User: The target is RibD, a riboflavin biosynthesis protein from Streptomyces, or possibly one domain of it.

Target sequence: MKIRARVSMSADGYVTTPSGWPALTADPAFVSGESHGIREFLEGCEAAVMGRTTFEPALTNNRWPWPNLDVFVLGSHRPAGTPDHVVTDSDPARLLERIRAANRGGDVHLVGGARTIQTFHALGALDTLELVIVPLLFGGGTRLTPALDPSAGLTFQRERALPGGSVEIVYSCKGSRPPLPGAPASQR

Starting binder, a 66-residue minibinder: MKTIFVQEAVATWDALRERGEKTYTIDPSLRLVKVGGVYVAVDLLVLVDAYRFDTAEELKAYLDRR

Computed backbone of the complex, before any changes:
């Protein structure tokens, strides 16, 4: 079982445009449901884990976002109307134990948001960070950091070109690479 | 209701916001603008989808079914 995060970003490191759109929306070659390796990524997953604010919009919608995935939600409370098959927990370590106990050999999509990604990373539970670099410079927007420790090491695993000039890069977060010399003690 | 390209909807939303026109974020997964007599939405809930609604009734029907 691997807990995997997949994030699009600009070549200058922004996960959103300056106006706050996900980076993939700026890619002229993006086609919903087909681009950026999303289908292949999800085919390897049996479960999704996310924060409550990421989950809640699904409760007022006729289209369920995760039809083939077990759903786990981190939050202070279980939202009203949450389906019985959805697991909720306020304790990140306990939720992680529940994810592991339910696992049947497939991977887990760590959907987001940034705070939830940070929480699982701090538990040592984020196994891979998969980046899709769009061939654009945004000059502003939201960074993936400071949600993650900027001194944390990453180990290269693989890369590939995607249609339209984007590049997929996969890093292991379990790498043993030492922190950068002189890195700030904390960036929150 | 008509499906439109995501890039078109995003560009429309950004252009109106840059001009100081009213833009709406209904929830973290749904952004909307009114352009003249039509509405343009980007829905991030399931995938990244974009729509145009020619009337308020079409928009309301979508919001009620979404």
């Amino acid at each position: 079982m691997k807990i995997r995060a997949r994030v699009s970003m600009s070549a200058d490191g922004y996960v959103t445009t300056p106006s706050g759109w996900p980076a993939l929306t700026a890619d002229p070659a993006f086609v919903s449901g087909e681009s950026h390796g999303i289908r292949e990524f999800l085919e390897g997953c049996e479960a999704a884990v996310m924060g409550r604010t990421t989950f809640e919009p699904a409760l007022t919608n006729n289209r369920w976002p995760w039809p083939n995935l077990d759903v786990f939600v981190l939050g202070s409370h279980r939202p009203a109307g949450t389906p019985d098959h959805v697991v909720t927990d306020s304790d990140p370590a306990r939720l992680l134990e529940r994810i592991r106990a339910a696992n049947r050999g497939g991977d887990v999509h760590l959907v987001g948001g940034a705070r939830t990604i940070q929480t699982f990373h701090a538990l040592g539970a984020l196994d891979t960070l998969e980046l899709v670099i769009v061939p654009l410079l945004f000059g502003g927007g939201t960074r993936l950091t400071p949600a993650l420790d900027p001194s944390a090491g990453l180990t290269f695993q693989r890369e590939r070109a995607l249609p339209g000039g984007s590049v997929e890069i996969v890093y292991s977060c379990k790498g043993s690479r030492p922190p950068l010399p002189g890195a700030p003690a904390s960036q929150r | 209701m008509k499906t439109i390209f995501v890039q078109e909807a995003v560009a429309t939303w950004d252009a109106l916001r840059e001009r100081g026109e009213k833009t709406y974020t209904i929830d973290p997964s749904l952004r909307l603008v009114k352009v003249g007599g039509v509405y343009v939405a980007v829905d991030l809930l399931v995938l990244v989808d974009a729509y145009r609604f020619d009337t308020a009734e079409e928009l309301k029907a979508y919001l009620d079914r979404r």

Where does it sit?

Model: It covers two stretches of target loops and short helices, Ser19 to Gly33 and Pro57 to Pro65. All structures and outcomes here come from computational prediction, not measurement. Each round is compared with the baseline, the best design so far.

User: In the binder, Gln7 hydrogen-bonds to the backbone of target Asp27 and Phe30, Arg31 bonds to Gly20's backbone, and Arg31 and Val10 lie against Trp21. What would you anticipate from Gln7Thr, Val10Leu and Arg31Tyr?

Model: A large decline in predicted binding, with no reliable placement of the binder. Threonine and tyrosine may be unable to reproduce those bonds, though no swap is tested alone.

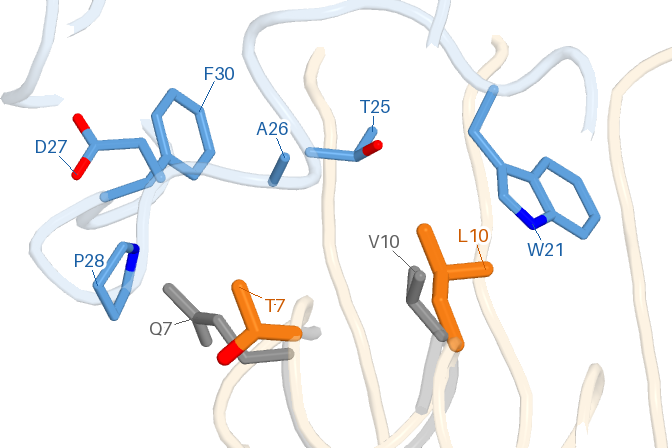
Gln7Thr and Val10Leu near target Trp21, Asp27 and Phe30, with old side chains gray, new ones orange and target residues blue. These views use one predicted model apiece and draw its polar contacts as dashes; a bond that most other predictions lack is treated as absent in the text.

User: Binder Leu44 touches target Pro22, Leu47 touches Gly33, and Arg65's backbone bonds to Asn62. Say whether Leu44Glu, Leu47Ile and Arg65Lys raise predicted binding.

Model: They do, and all three enter the baseline. Glu44 and Lys65 keep the old contacts, while Ile47 moves to Ser32. Binder Asp27 and Asp64 gain hydrogen bonds to target Asn61 and Asn62, and Val10 reaches Thr25, so better overall seating may explain it.

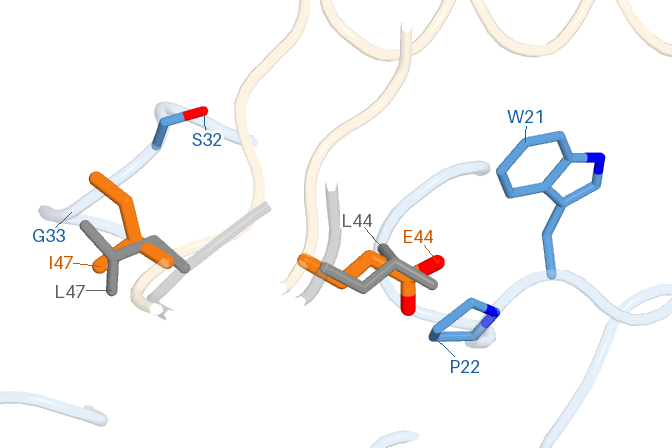
Leu47Ile and Leu44Glu with target Pro22, Ser32 and Gly33.

User: Binder Ser29 grazes target Pro57, Leu45 nestles against Pro57, Asn61 and Pro65, and Arg66 bonds to Asn61 through Arg63. Is the Ser29Asn, Leu45Tyr, Arg66Val variant an improvement?

Model: No, it's a large predicted step backward. Tyr45 adds bonds to the backbone of target Thr54, Phe55 and Ala58, but the binder shifts, Val66 has no lasting contact, and binder Asp27 releases Asn61. The new bonds apparently cannot repay those losses.

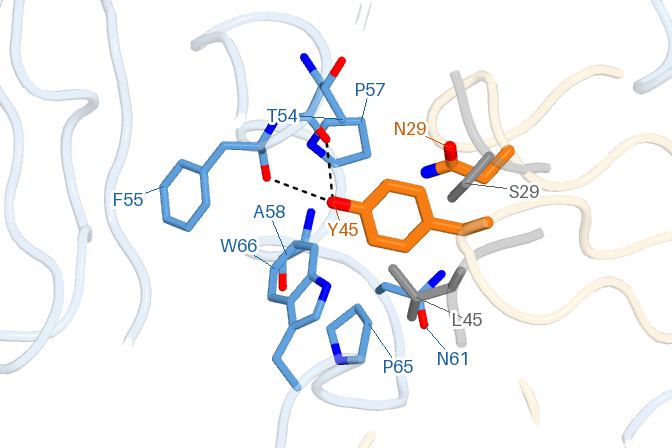
Leu45Tyr and Ser29Asn near target Thr54, Phe55, Pro57 and Ala58.

User: Binder Phe5 has no regular partner, Gln7 now bonds to the backbone of target Asp27 and Pro28, and Trp13 touches Trp21. Tell me what Phe5Lys, Gln7Leu and Trp13Tyr do to predicted affinity.

Model: They raise it and join the baseline. Leu7 rests on target Ala26 and Pro28, Lys5 brushes Pro28, and Tyr13 stays against Trp21. Leucine plausibly suits that nonpolar patch, but the credit belongs to the trio.

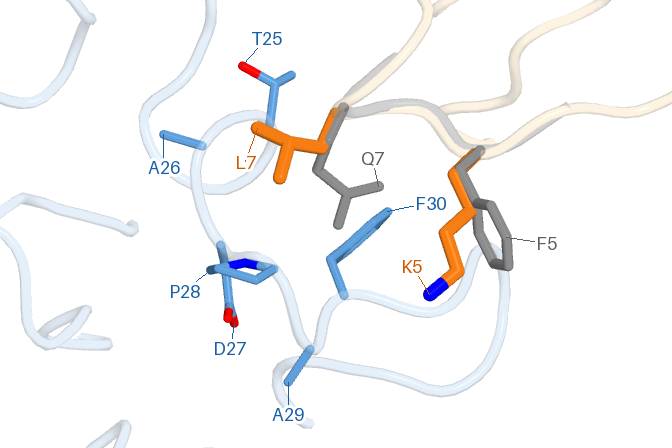
Gln7Leu and Phe5Lys beside target Ala26 and Pro28.

User: Binder Glu44 lies on target Pro22 and Ile47 on Ser32, which Asp49 now only skims. What would you expect from Glu44Leu, Ile47Glu and Asp49Glu?

Model: Essentially no predicted change, so the baseline stays. Leu44 keeps Pro22, Glu47 loosens its contact, and Glu49 forms a salt bridge with target Arg63. Gains and losses may cancel.

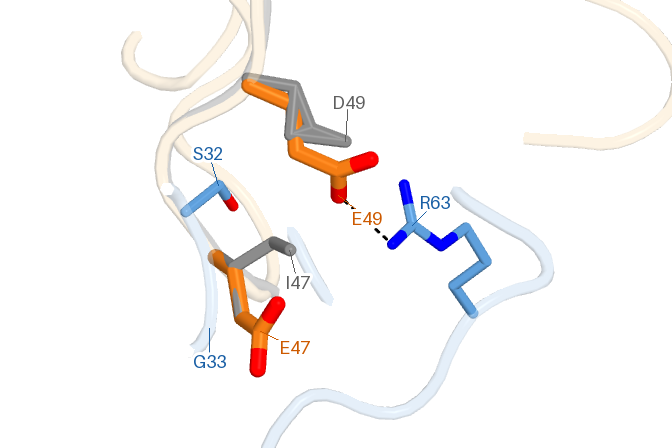
Ile47Glu and Asp49Glu with target Ser32, Gly33 and Arg63.

User: Binder Val40 has no stable contact, Glu44 touches target Pro22, and Lys65 now just grazes Asn62 and Arg63. Do Val40Tyr, Glu44Leu and Lys65Glu raise predicted binding?

Model: They don't; they lower it. Leu44 adds Trp21, while Tyr40 and Glu65 gain nothing. Binder Asp27 loses target Asn61 and Val46 loses Arg63, which may outweigh the new contacts elsewhere.

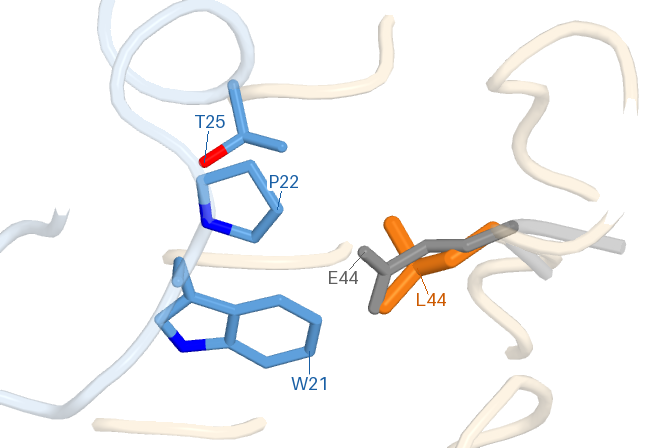
Glu44Leu near target Trp21 and Pro22.

User: Binder Arg31 holds target Gly20 and Trp21, Val46 meets Arg63 and Pro65, and Ile47 meets Ser32. Does the Arg31Met, Val46Thr, Ile47Ser variant improve on the baseline?

Model: No, it's predicted to be far worse, with no trustworthy binding position. Methionine cannot donate arginine's side-chain hydrogen bond, and the other swaps make nonpolar contacts polar. Any could contribute.

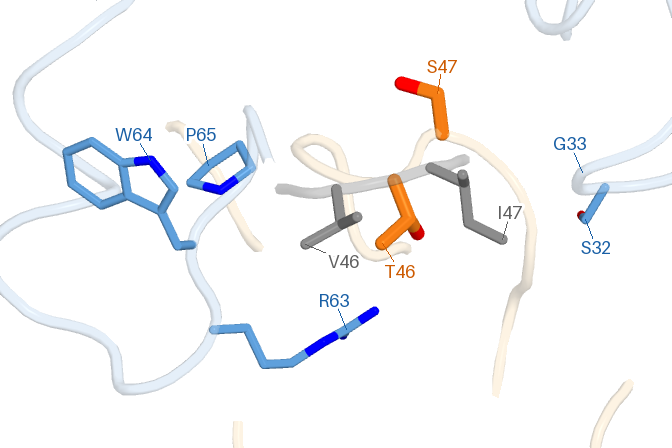
Ile47Ser and Val46Thr, laid onto the baseline's pose, near target Ser32, Arg63 and Pro65.

User: Binder Arg17 brushes target Ser19, Pro28 touches Pro57, and Lys65 skims Asn62 and Arg63. What do Arg17Lys, Pro28Ser and Lys65Glu do to predicted affinity?

Model: They leave it about unchanged and aren't kept. Lys17 and Ser28 lose their contacts, and Glu65 stays marginal. These positions look peripheral, and Lys65Glu alone probably doesn't explain its earlier group's decline.

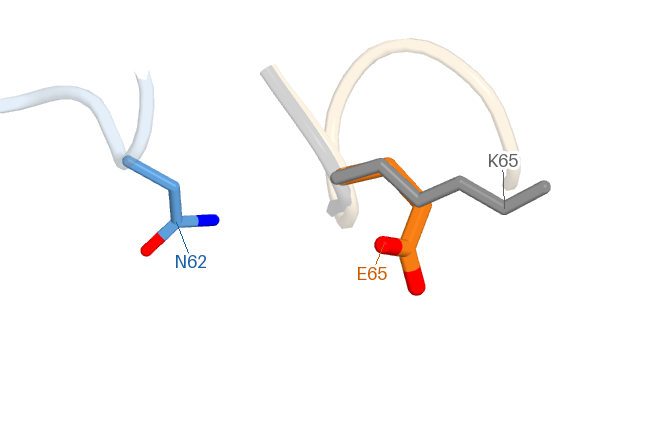
Lys65Glu beside target Asn62.

User: Binder Leu16 and Ala61 have no consistent target contact, and Ile47 touches Ser32. What would you anticipate from Leu16Thr, Ile47Glu and Ala61Glu?

Model: A steep predicted decline, with no dependable pose. The contacts don't explain it. Glu47 is tolerated in other company, so the polar swaps at 16 and 61 may disturb the binder's own fold.

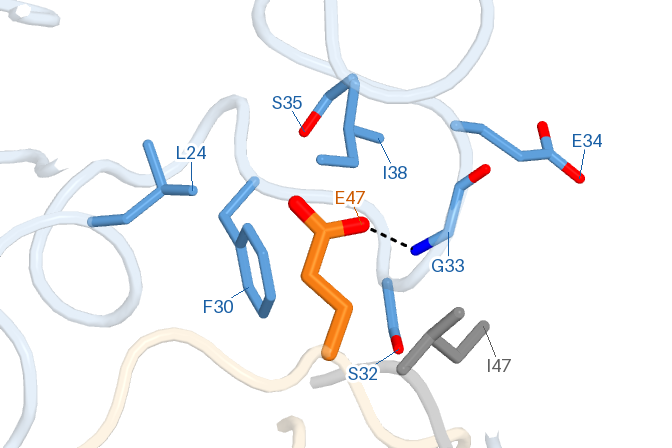
Ile47Glu near target Ser32, Gly33 and Glu34.

User: Binder Glu44 touches target Pro22, and Lys65 grazes Asn62 and Arg63. Val48 sits against Leu24 and Phe30, its backbone bonded to Ser32. Say whether Glu44Ser, Val48Ile and Lys65Ala raise predicted binding.

Model: They don't; they lower it. Ser44 lets go of Pro22, and Ala65 only brushes Asn62. Ile48 trades Leu24 for Pro22 and Thr25, while binder Val10 loses Thr25. Isoleucine may crowd a spot that fits valine.

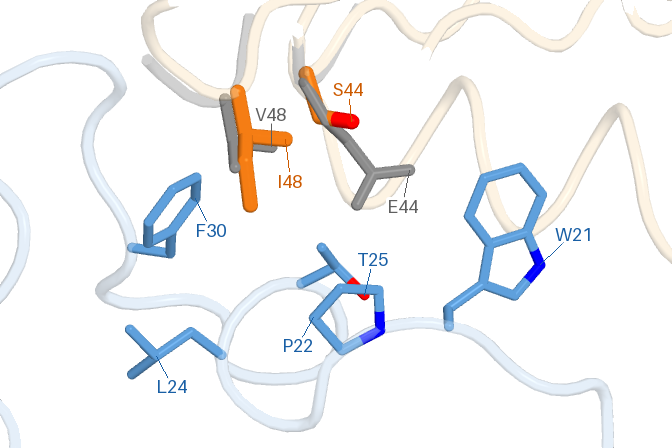
Val48Ile and Glu44Ser among target Pro22, Leu24, Thr25 and Phe30.

User: Binder Arg17 skims target Ser19, Glu44 touches Pro22, and Lys65 brushes Asn62 and Arg63. Is the Arg17Pro, Glu44Leu, Lys65Arg variant an improvement?

Model: No, it's a predicted step backward. Leu44 and Arg65 keep similar contacts, and Pro17 has none. The interface offers little explanation, but proline may strain the binder's first helix.

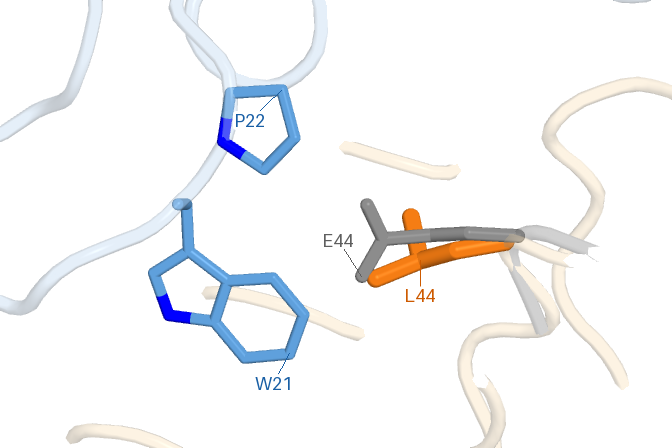
Glu44Leu beside target Trp21 and Pro22.

User: Binder Ser29 grazes target Pro57, Glu44 touches Pro22, and Leu45 meets Pro57, Asn61 and Pro65. Tell me what Ser29Asn, Glu44Lys and Leu45Asp do to predicted affinity.

Model: They lower it sharply, leaving the binder's position uncertain. Asp45 is a likely culprit, since burying a charge between proline rings is costly.

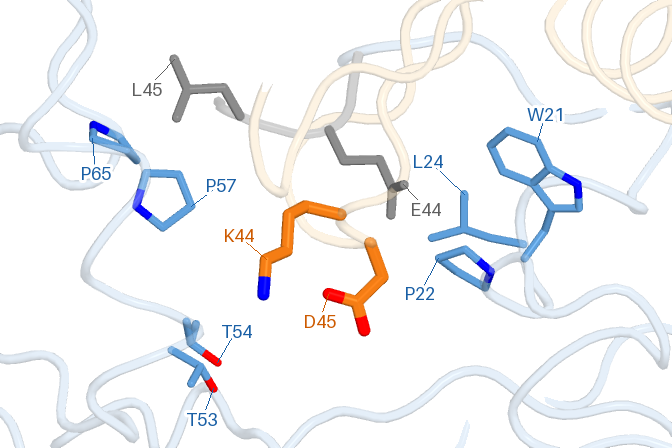
Leu45Asp and Glu44Lys, laid onto the baseline's pose, near target Pro22, Pro57 and Pro65.

User: Binder Asp27 bonds to target Asn61, Glu44 touches Pro22, and Tyr62 just reaches Arg63. What would you expect from Asp27Ser, Glu44Met and Tyr62Ala?

Model: A large predicted decline. Met44 adds Trp21, Ser27 touches Pro57 instead of Asn61, and Ala62 makes no lasting contact. Binder Leu45, Val46 and Ile47 each lose a partner, suggesting that the whole loop is less well seated.

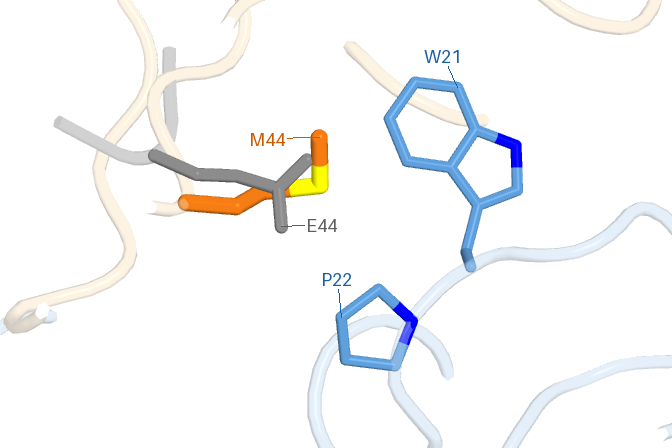
Glu44Met against target Trp21 and Pro22.

User: Binder Leu7 rests on target Ala26 and Pro28, Asp27 bonds to Asn61, and Val46 touches Arg63 and Pro65. Do Leu7Phe, Asp27Glu and Val46Ala raise predicted binding?

Model: They don't; they lower it. Phe7 also reaches target Asp27, but Ala46 keeps only Pro65, and neither Glu27 nor Arg66 bonds to Asn61. Keeping the charge at binder position 27 seems insufficient; length may matter too.

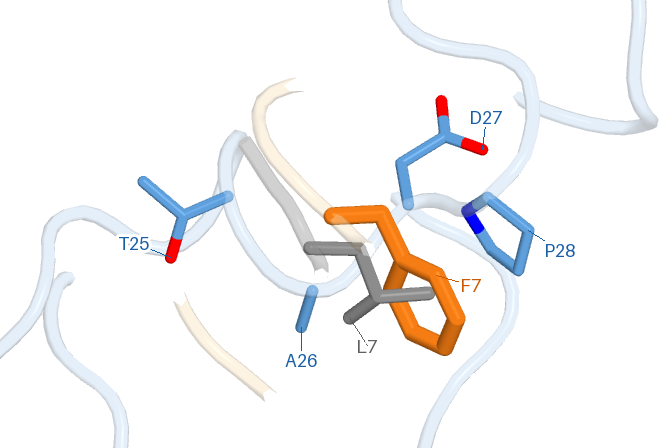
Leu7Phe beside target Ala26, Asp27 and Pro28.

User: Binder Asp14 bonds to target Ser19 and Trp21, Ser29 grazes Pro57, and Asp49 skims Ser32. Does the Asp14Gln, Ser29Thr, Asp49Pro variant beat the baseline?

Model: No, it's predicted to be much worse, with no convincing pose. Glutamine may miss aspartate's bonds, and proline may distort the strand next to binder Val48.

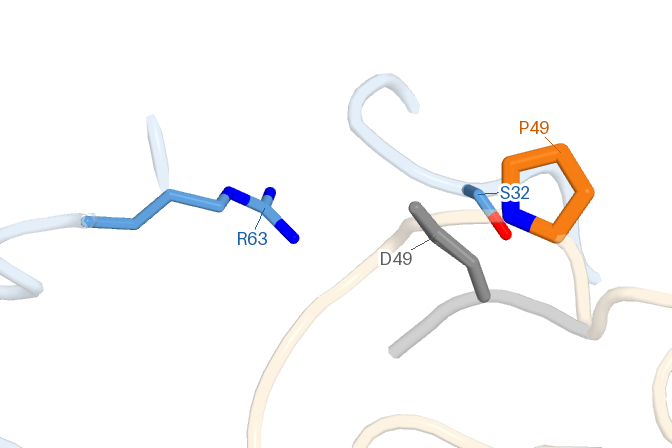
Asp49Pro, laid onto the baseline's pose, near target Ser32 and Arg63.

User: Binder Leu45 meets target Pro57, Asn61 and Pro65, Val48 meets Leu24, Phe30 and Ser32, and Arg66 bonds to Asn61 through Arg63. What do Leu45Tyr, Val48Met and Arg66Leu do to predicted affinity?

Model: They lower it greatly, and no reliable pose emerges. Larger side chains may overfill both packing spots, while Leu66 lacks a side chain that can hydrogen-bond.

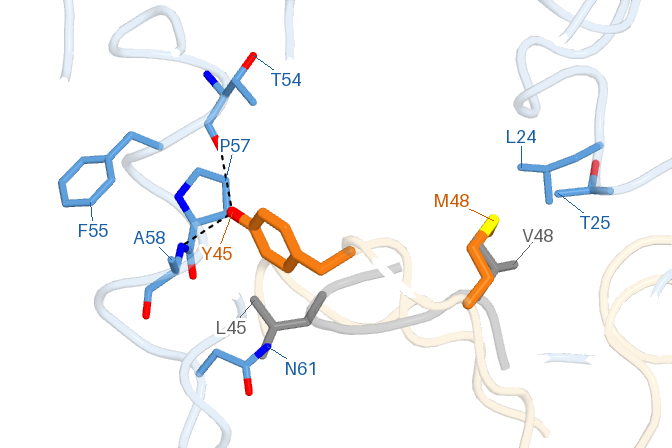
Leu45Tyr and Val48Met near target Leu24, Pro57 and Asn61.

User: Which design comes out best, and what does this target want?

Model: The fourth round's design, carrying Phe5Lys, Gln7Leu, Trp13Tyr, Leu44Glu, Leu47Ile and Arg65Lys. It is predicted to bind far better than the start, with a confidently modelled interface.

Final sequence: MKTIKVLEAVATYDALRERGEKTYTIDPSLRLVKVGGVYVAVDELVIVDAYRFDTAEELKAYLDKR

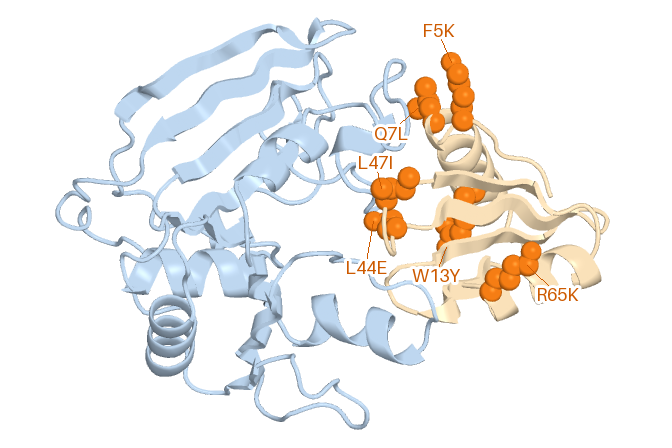
The final complex, with the target pale blue, the binder pale orange and side chains that differ from the start as orange spheres.

Because swaps come in groups, preferences at single positions are inferences. The predictions favor surrounding target Trp21 with binder Val10, Tyr13, Arg31 and Val42, with Asp14 bonding to Ser19 and Trp21, and Arg31 to Gly20's backbone. They favor modest aliphatic side chains elsewhere: binder Leu7 on target Ala26 and Pro28, Leu45 between Pro57 and Pro65, Val46 on Arg63 and Pro65, and Val48 on Leu24 and Phe30. Target Asn61 appears best served by hydrogen bonds from binder Asp27 and Arg66.

Binder positions 28 and 65 look more forgiving, and extra nonpolar contact at 44 brings no evident gain. The predictions disfavor charge or added bulk at 45, enlarging Val48, shrinking Val46, replacing Asp14, Asp27, Arg31 or Arg66, and putting proline or polar residues where they may unsettle the binder's fold.